The target is a response regulator CheY-like domain-containing protein: MSDIVDTRAGATKVLVVEDEFFIADELRRKLTAAGLQVLGPVSSNERALDLLEQDRPDVAVLDVHLGEARVTAVAAKLRQLNVPIVLATASLAHELASDPVLAGAVILEKPTDFGLLIETVRRAVK

The starting antibody Fv, numbered sequentially along each chain, is: VH: QVQLVQSGAEVKKPGASVKVSCKASGYDFLLNNIHWVRQAPGQGLEWMGYINAINGQTSYHQNFKDRVTMTRDTSISTAYMELSRLRSDDTAVYYCARVDGFYGGSGGMDIWGQGTTVTVSS VL: DIVMSQSPSSLSASVGDRVTITCKSSQSILQDEYASFGLAWYQQKPGKSPKLLIYWASKRASGVPDRFSGSGSGTDFTLTISSLQPEDFATYYCQQPLYPWTFGQGTKLEIK

Folding the sequences together gives this model.
Amino acid sequence: MSDIVDTRAGATKVLVVEDEFFIADELRRKLTAAGLQVLGPVSSNERALDLLEQDRPDVAVLDVHLGEARVTAVAAKLRQLNVPIVLATASLAHELASDPVLAGAVILEKPTDFGLLIETVRRAVK
Amino acid sequence: QVQLVQSGAEVKKPGASVKVSCKASGYDFLLNNIHWVRQAPGQGLEWMGYINAINGQTSYHQNFKDRVTMTRDTSISTAYMELSRLRSDDTAVYYCARVDGFYGGSGGMDIWGQGTTVTVSS
Amino acid sequence: DIVMSQSPSSLSASVGDRVTITCKSSQSILQDEYASFGLAWYQQKPGKSPKLLIYWASKRASGVPDRFSGSGSGTDFTLTISSLQPEDFATYYCQQPLYPWTFGQGTKLEIK
């Protein structure tokens, strides 16, 4: 771990959208320690969409609920960009069944197993 | 190399049950969903429901909810669909199909099994 | 349930023709301003499993020839084959992914 190198051009870029500060910060730290480049974290659809205007992630890790809003707008944009999505959320599959963007997505339940998250992110970009 | 291989044809009597298997290979079974779709002779496609492979949660079409059970065994990358109290109008080809969990419903059913013919007759 | 109505129900065409198949939903399936509907198109030949052609209304699945294209949003969607080939004679289905998932009734494309 002591030889972590900046891998800008070759590093997998992971967008993180999470509105809870400590969860977002832990995601950022764990993903960075695994050699992934984190875009964000950002806490709202608006800020995520602004970020996406400037940079294209290789994969996104999204919570479903961002305060009162769902992450659906960001997820829809990511679908248009052909970017894979991983949901890290307390929401259940049947609760999302009528959302045309979020239904059937990979759900990693909270509290998040970071080993599984990192493995899932890496599989998403193969 | 990526494929879904289903169990063989079944002939059943009304009132019986059938359990169709769908074995996945060449991809990460846990990171995908398995959908079940049937097609009666000369008819279109009818969605029955799906199972999330990583957590086993299901969503069934209301028409099948009281008769269908979808399960999976992650240790052998296999999904199952069991339909009980069979009727003659359950005669159909039953397909399993993969939906990529990273794209969900917006990714479509990109890999299909070969189909399992279930015939229900007296 | 959202009903997906395909038009035409059947179609005779010659190799080299441009064909258009439409799919119309019984209600708007847009959830928001981003047109986030995941409409798909499938090809099925007799005795075979369906094959994904188009997802997200307009994206070609892997290995699908570029003569196949999809377009549309809201309630109206189109599959176009720009120059029909002999292997394209099949039945085509559209599909929408809102619960419960539904398919169009199919369009049978036959050689003239």
């Amino acid at each position: 771990m002591s030889d972590i190198v900046d891998t800008r051009a070759g590093a997998t870029k992971v967008l993180v959208v999470e509105d809870e500060f400590f969860i977002a910060d832990e995601l950022r730290r764990k993903l960075t320690a695994a050699g992934l480049q984190v875009l964000g974290p950002v806490s709202s659809n608006e800020r995520a969409l602004d970020l996406l205007e400037q940079d294209r992630p290789d994969v996104a890790v999204l919570d479903v609920h961002l305060g009162e809003a769902r992450v659906t707008a960001v997820a829809a944009k990511l679908r248009q960009l052909n970017v894979p999505i991983v949901l890290a959320t307390a929401s259940l599959a049947h609760e999302l069944a009528s959302d045309p963007v979020l239904a059937g997505a990979v759900i990693l339940e909270k509290p998040t197993d970071f080993g599984l998250l990192i493995e899932t992110v890496r599989r998403a970009v193969k | 190399q990526v494929q879904l291989v289903q169990s063989g044809a079944e002939v059943k009597k009304p009132g019986a049950s059938v359990k169709v298997s769908c074995k996945a290979s060449g991809y990460d079974f846990l990171l995908n969903n398995i959908h079940w779709v049937r097609q009666a002779p000369g008819q279109g496609l009818e969605w029955m429901g799906y199972i999330n492979a990583i957590n086993g949660q299901t969503s069934y079409h209301q028409n099948f909810k009281d008769r269908v059970t979808m399960t999976r065994d992650t240790s052998i990358s296999t999904a199952y669909m069991e339909l009980s109290r069979l009727r003659s109008d359950d005669t159909a080809v039953y397909y399993c199909a993969r939906v990529d969990g990273f794209y969900g419903g917006s990714g479509g059913m990109d890999i299909w099994g070969q189909g399992t013919t279930v015939t229900v007759s007296s | 349930d959202i009903v997906m109505s395909q038009s035409p129900s059947s179609l005779s065409a010659s190799v080299g023709d441009r064909v258009t198949i439409t799919c119309k939903s019984s209600q708007s399936i847009l959830q928001d301003e981003y047109a986030s509907f995941g409409l798909a198109w499938y090809q099925q030949k007799p005795g075979k499993s369906p094959k994904l052609l188009i997802y997200w209304a307009s994206k070609r699945a892997s290995g699908v020839p570029d003569r196949f294209s999809g377009s549309g949003s809201g309630t109206d969607f189109t599959l176009t084959i720009s120059s029909l080939q002999p292997e394209d004679f099949a039945t085509y289905y559209c599909q929408q992914p809102l619960y419960p998932w539904t398919f169009g009734q199919g369009t049978k494309l036959e050689i003239k």

Every structure and outcome here is a model's prediction rather than an experimental result.

With heavy-chain N52Q in CDR-H2, binding is expected to increase relative to the starting design. The asparagine only grazes target A105, whereas the glutamine hydrogen-bonds to the backbone of both A105 and I107, probably because one extra methylene brings its amide within reach. Heavy-chain N55 also gains a bond to the target's I107 backbone. This mutant becomes the baseline.

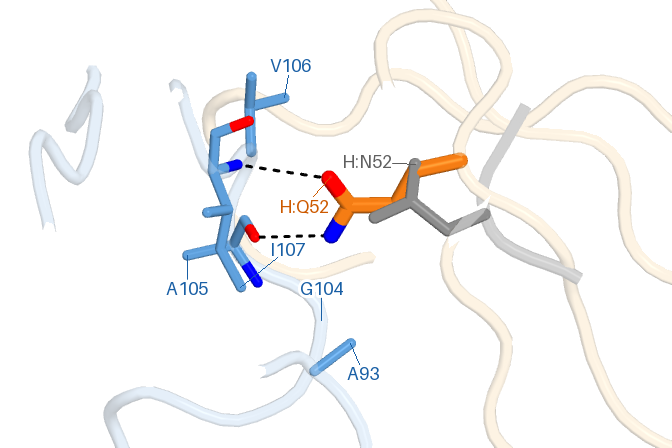
Heavy-chain N52Q near target A105 and I107, with the old side chain gray, the new one orange and target residues blue. These views use one predicted model apiece and draw its polar contacts as dashes; a bond that most other predictions lack is treated as absent in the text.

Introduced together, heavy-chain Y50R, G101L and G104R produce a large predicted loss in binding. In the baseline, heavy-chain G101 pairs backbone to backbone with target V106, while the other two residues only brush the target. The mutant cannot be placed reliably. Replacing two CDR-H3 glycines may crowd the loop, but no single mutation can be blamed.

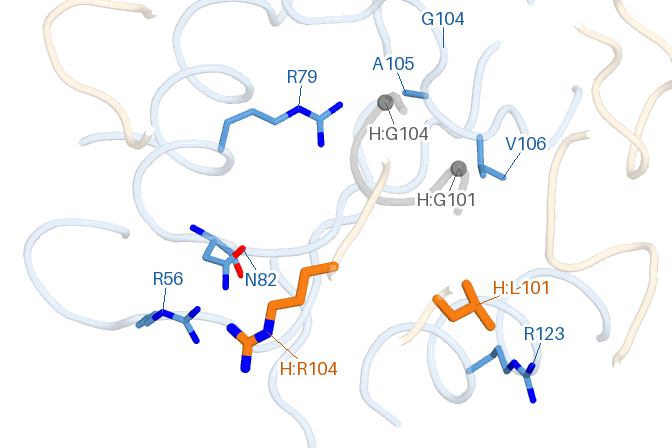
Heavy-chain G101L and G104R, laid onto the earlier pose, near target R79 and V106.

Due to heavy-chain S59W, the modelled interaction is badly undermined. The small CDR-H2 serine sits at the edge of target A97. Tryptophan rests against target H94 instead, and heavy-chain Q52 loses its bond to the target's I107 backbone. The bulky ring may buy its contact by disturbing a more useful one, and the serine stays.

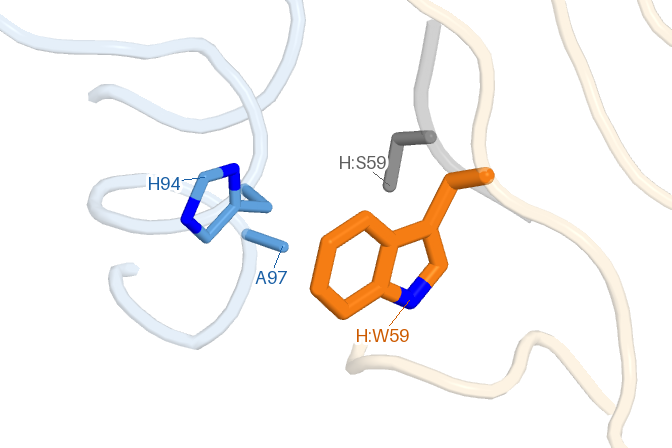
Heavy-chain S59W beside target H94 and A97.

Following heavy-chain L31I and F102L plus light-chain Y34L, the antibody is predicted to bind more tightly. In CDR-H1, isoleucine keeps the contact with target R123 but drops T120, and heavy-chain L30 now meets R123 too. In CDR-H3, leucine gives up target V86 and T120 while retaining P84, A124 and the backbone-mediated bonds to R79 and I85. The CDR-L1 residue switches from target V101 to A76. Smaller side chains may settle in more easily, though the mutations cannot be credited separately. All three join the baseline.

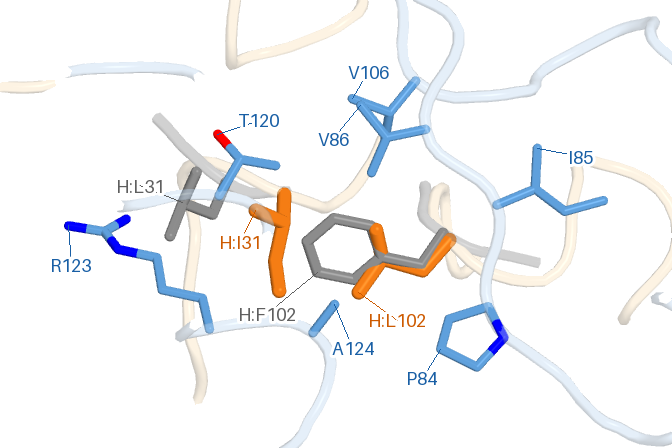
Heavy-chain F102L and L31I near target P84, R123 and A124.

After light-chain G38F, the complex shows improved predicted binding. The CDR-L1 glycine has no lasting target contact, and the phenylalanine only skims target R79 and P100. Light-chain W56 gains target Q80, while light-chain F37 loses R79. These contacts hardly explain the gain, although the ring might support the neighbouring loops. The mutation is carried forward.

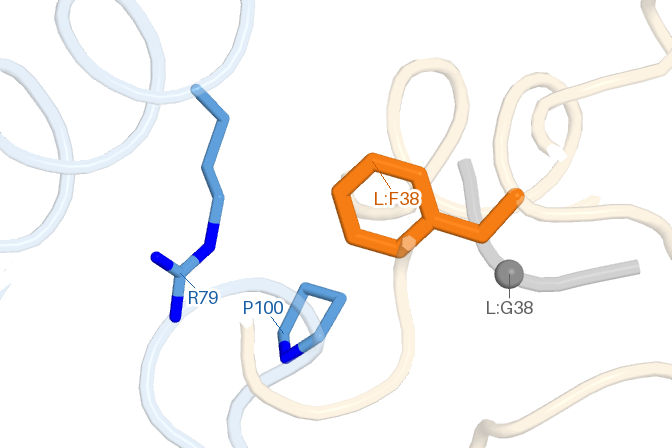
Light-chain G38F with target R79 and P100.

Honestly, the heavy-chain Y50I mutant looks like a big step backward in the prediction. The CDR-H2 tyrosine lies against target G104, which isoleucine scarcely reaches. CDR-H3 suffers too: heavy-chain L102 loses its backbone bond with target I85, and heavy-chain Y103 leaves target P84. A broad ring may both cover the exposed glycine and brace the adjacent loop, so the baseline's tyrosine seems well suited here.

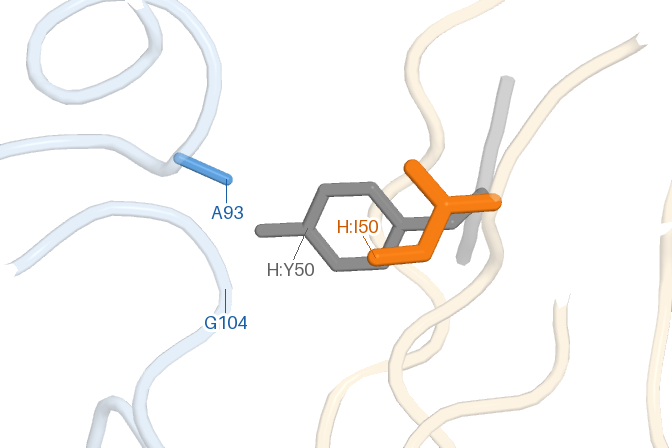
Heavy-chain Y50I near target A93 and G104.

Once heavy-chain N55R and light-chain A35W and Y99K are in place, binding is expected to fall far below the baseline. Heavy-chain N55 normally bonds to the target's I107 backbone and touches E109. Light-chain A35 brushes target P100, and light-chain Y99 leans on target A97. With no trustworthy structure for the mutant, the cause remains unresolved, and none of the three is kept.

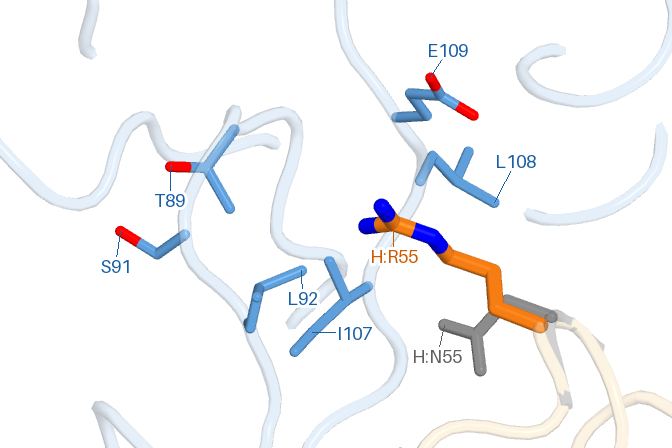
Heavy-chain N55R near target L92, I107 and E109.

Introduced into the baseline, heavy-chain L102S produces a loss in predicted binding. Serine preserves the backbone-mediated bonds to target R79 and I85 and still meets P84, but no longer reaches A124. New contacts elsewhere, including a salt bridge from heavy-chain D100 to target K126, do not make up the difference. This nonpolar patch seems to need a hydrophobic partner.

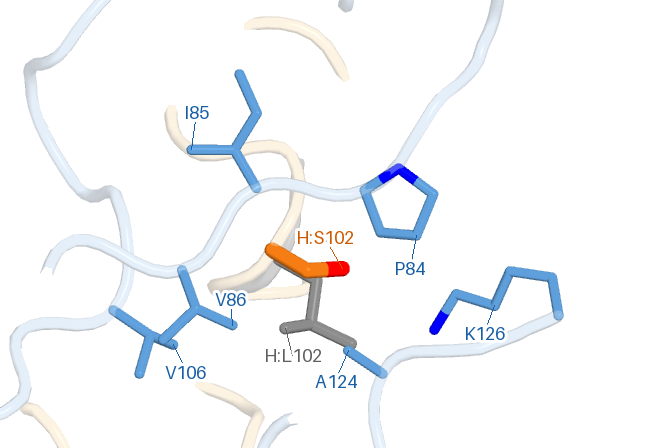
Heavy-chain L102S with target P84, A124 and K126.

With heavy-chain L102W, the computed interaction is weakened. Tryptophan adds target V86, V106, T120 and R123 to leucine's contacts, yet forfeits the backbone bond with I85. Heavy-chain Y50 and light-chain W56 also lose their packing. The large ring may hold the antibody out of position despite touching more of the target. Leucine stays.

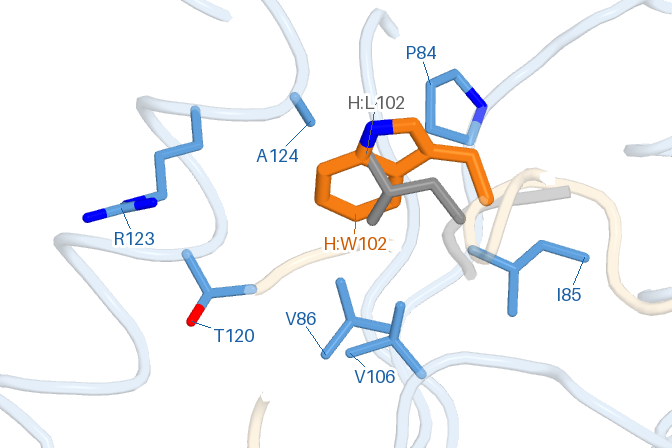
Heavy-chain L102W among target P84, I85, V106 and A124.

Following light-chain L98Y, the antibody is predicted to bind about as tightly as the baseline. Either CDR-L3 side chain sits against target P100, and light-chain L34 picks up target Q80 with no clear benefit. The proline appears content with an aliphatic or an aromatic neighbour. The baseline is unchanged.

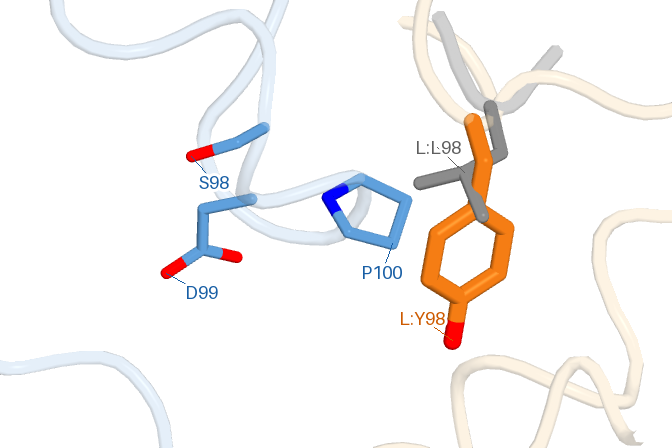
Light-chain L98Y beside target S98, D99 and P100.

After heavy-chain N55S, the modelled complex shows severely impaired binding. The CDR-H2 asparagine hydrogen-bonds to the target's I107 backbone and nestles against E109, while serine makes only glancing contact with either. Serine is polar too, but apparently too short for the job. A new contact between heavy-chain I54 and target T120 does not rescue the mutant.

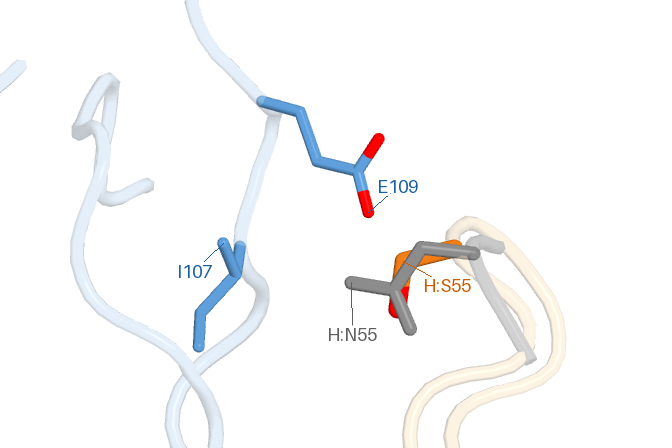
Heavy-chain N55S with target I107 and E109.

Frankly, the heavy-chain G101W mutant looks like a major predicted setback. Glycine's backbone bond with target V106 gives way to tryptophan packing across P84, V86, V106, T120 and A124. Heavy-chain L102 shifts to target N82, losing A124 and its bond with I85. The ring seems to take over its neighbour's site and push CDR-H3 out of register.

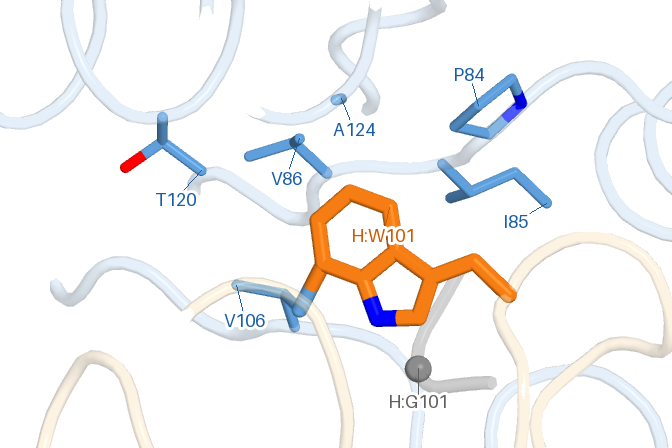
Heavy-chain G101W near target P84, V106 and A124, with the old binder laid onto the new pose.

Once heavy-chain Q57W is made, binding is expected to drop sharply. The CDR-H2 glutamine touches target L92 and hydrogen-bonds to both E109 and the A93 backbone. Tryptophan contacts all three, plus I107, but makes neither bond. Extra surface is probably a poor substitute for a well-placed amide, and the glutamine remains.

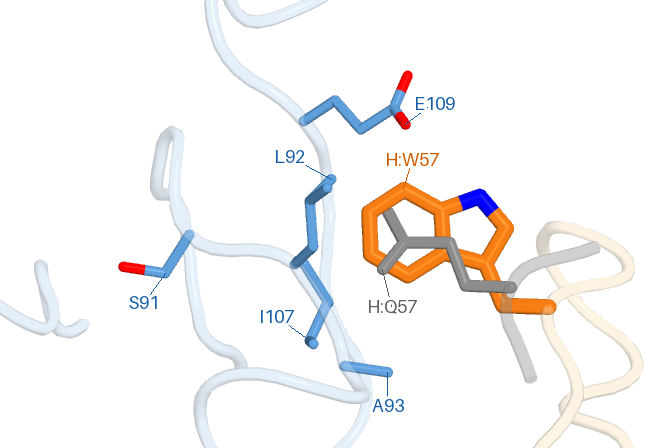
Heavy-chain Q57W near target L92, A93 and E109.

Added to the baseline, heavy-chain Y50R, I54V and T58P produce a steep loss in computed binding. In the baseline's CDR-H2, the tyrosine covers target G104, the isoleucine fits against V106 and L108, and the threonine grazes H94. The mutant's placement is too uncertain to read contacts from. Every mutant lacking this tyrosine fares badly, but the shorter valine or the backbone-constraining proline could also contribute.

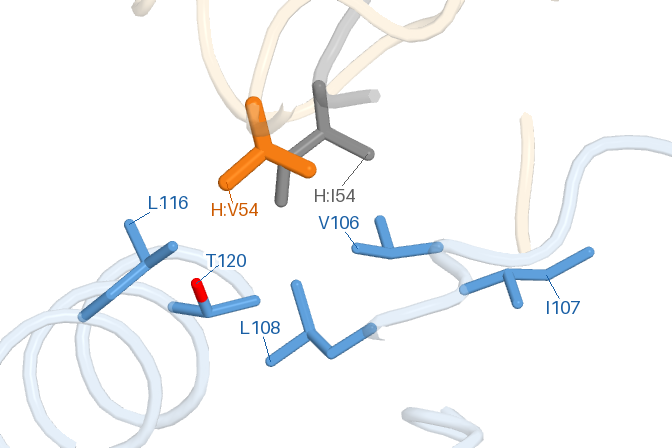
Heavy-chain I54V beside target V106 and L108.

Due to heavy-chain L102F with light-chain L34Y and F38G, all returns to starting residues, the predicted interaction is undermined. Phenylalanine keeps the backbone bonds and adds target V86, V106, T120 and R123. Tyrosine meets target A76 just as leucine does, and glycine gives up faint contacts with R79 and P100. Heavy-chain Y50 loses target G104, and heavy-chain Y103 loses its backbone bond to target R79. Those losses may outweigh the added packing, though the individual mutations' roles are unclear. The baseline stands.

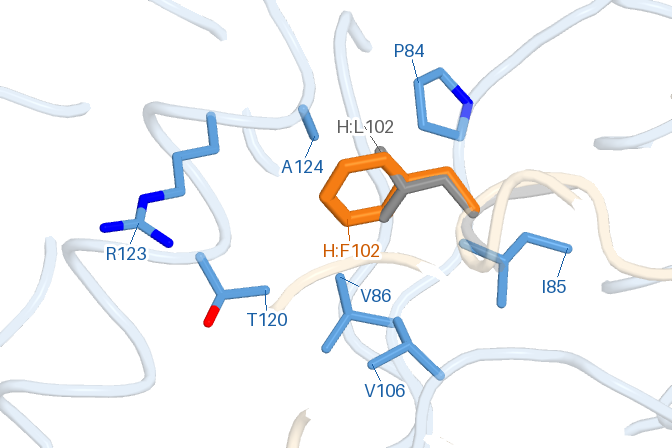
Heavy-chain L102F among target P84, V86, T120 and A124.

Following heavy-chain G101V, the antibody is expected to bind far less tightly. Valine presses against target V106 and gains a backbone bond to R79, but glycine's backbone pairing with V106 disappears. Heavy-chain L102 again loses target I85 and A124. Since valine and tryptophan break the same bonds, this close approach probably leaves little room for a side chain.

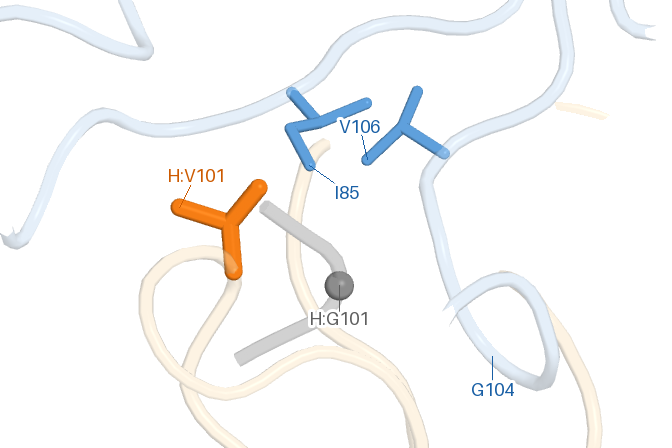
Heavy-chain G101V near target I85, G104 and V106.

After light-chain D32N, the complex shows essentially unchanged predicted binding. Neither aspartate nor asparagine at this CDR-L1 position holds a contact with the target, which likely explains why removing the charge matters so little. The mutation is not adopted.

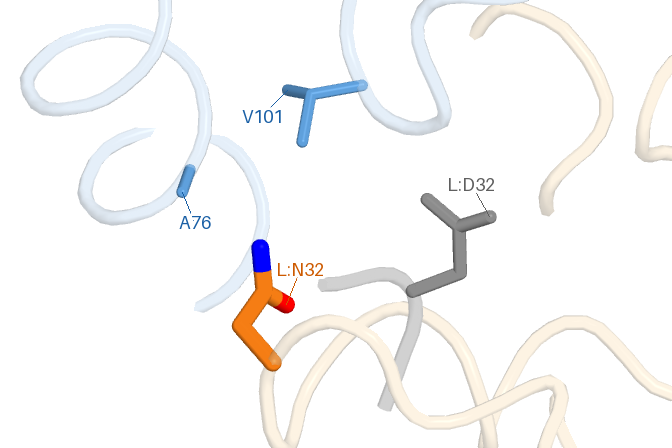
Light-chain D32N with target A76 and V101, the old binder laid onto the new pose.

The best design carries heavy-chain L31I, N52Q and F102L with light-chain Y34L and G38F. Its interface is confidently modelled, and it is predicted to bind far better than the start: VH: QVQLVQSGAEVKKPGASVKVSCKASGYDFLINNIHWVRQAPGQGLEWMGYIQAINGQTSYHQNFKDRVTMTRDTSISTAYMELSRLRSDDTAVYYCARVDGLYGGSGGMDIWGQGTTVTVSS VL: DIVMSQSPSSLSASVGDRVTITCKSSQSILQDELASFFLAWYQQKPGKSPKLLIYWASKRASGVPDRFSGSGSGTDFTLTISSLQPEDFATYYCQQPLYPWTFGQGTKLEIK

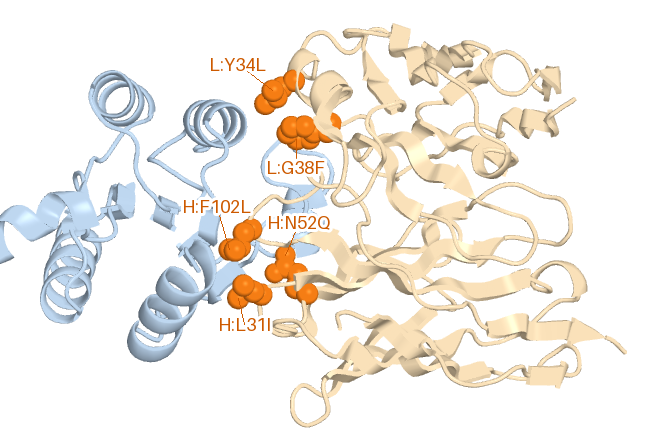
The final complex, with the target pale blue, the binder pale orange and side chains that differ from the start as orange spheres.

Against this target, the predictions favor hydrogen bonds to exposed backbone. In CDR-H2, that means amides with enough reach: heavy-chain Q52 for target A105 and I107, heavy-chain N55 for target I107, and heavy-chain Q57 for target A93 as well as E109. In CDR-H3, they favor glycine at heavy-chain 101 to pair with target V106, and a medium-sized hydrophobic residue at heavy-chain 102 to meet target P84 and A124 while bonding to I85.

Around that core, the preferred design keeps aromatic heavy-chain Y50 over target G104, a small residue at heavy-chain 59 and phenylalanine at light-chain 38. Heavy-chain D28 retains its salt bridge to target R123, though its importance is untested. Light-chain 32 and 98 tolerate the replacements tried. The predictions warn against shortening the key amides, adding a side chain at heavy-chain 101, and introducing bulky rings that gain contact at the expense of backbone hydrogen bonds.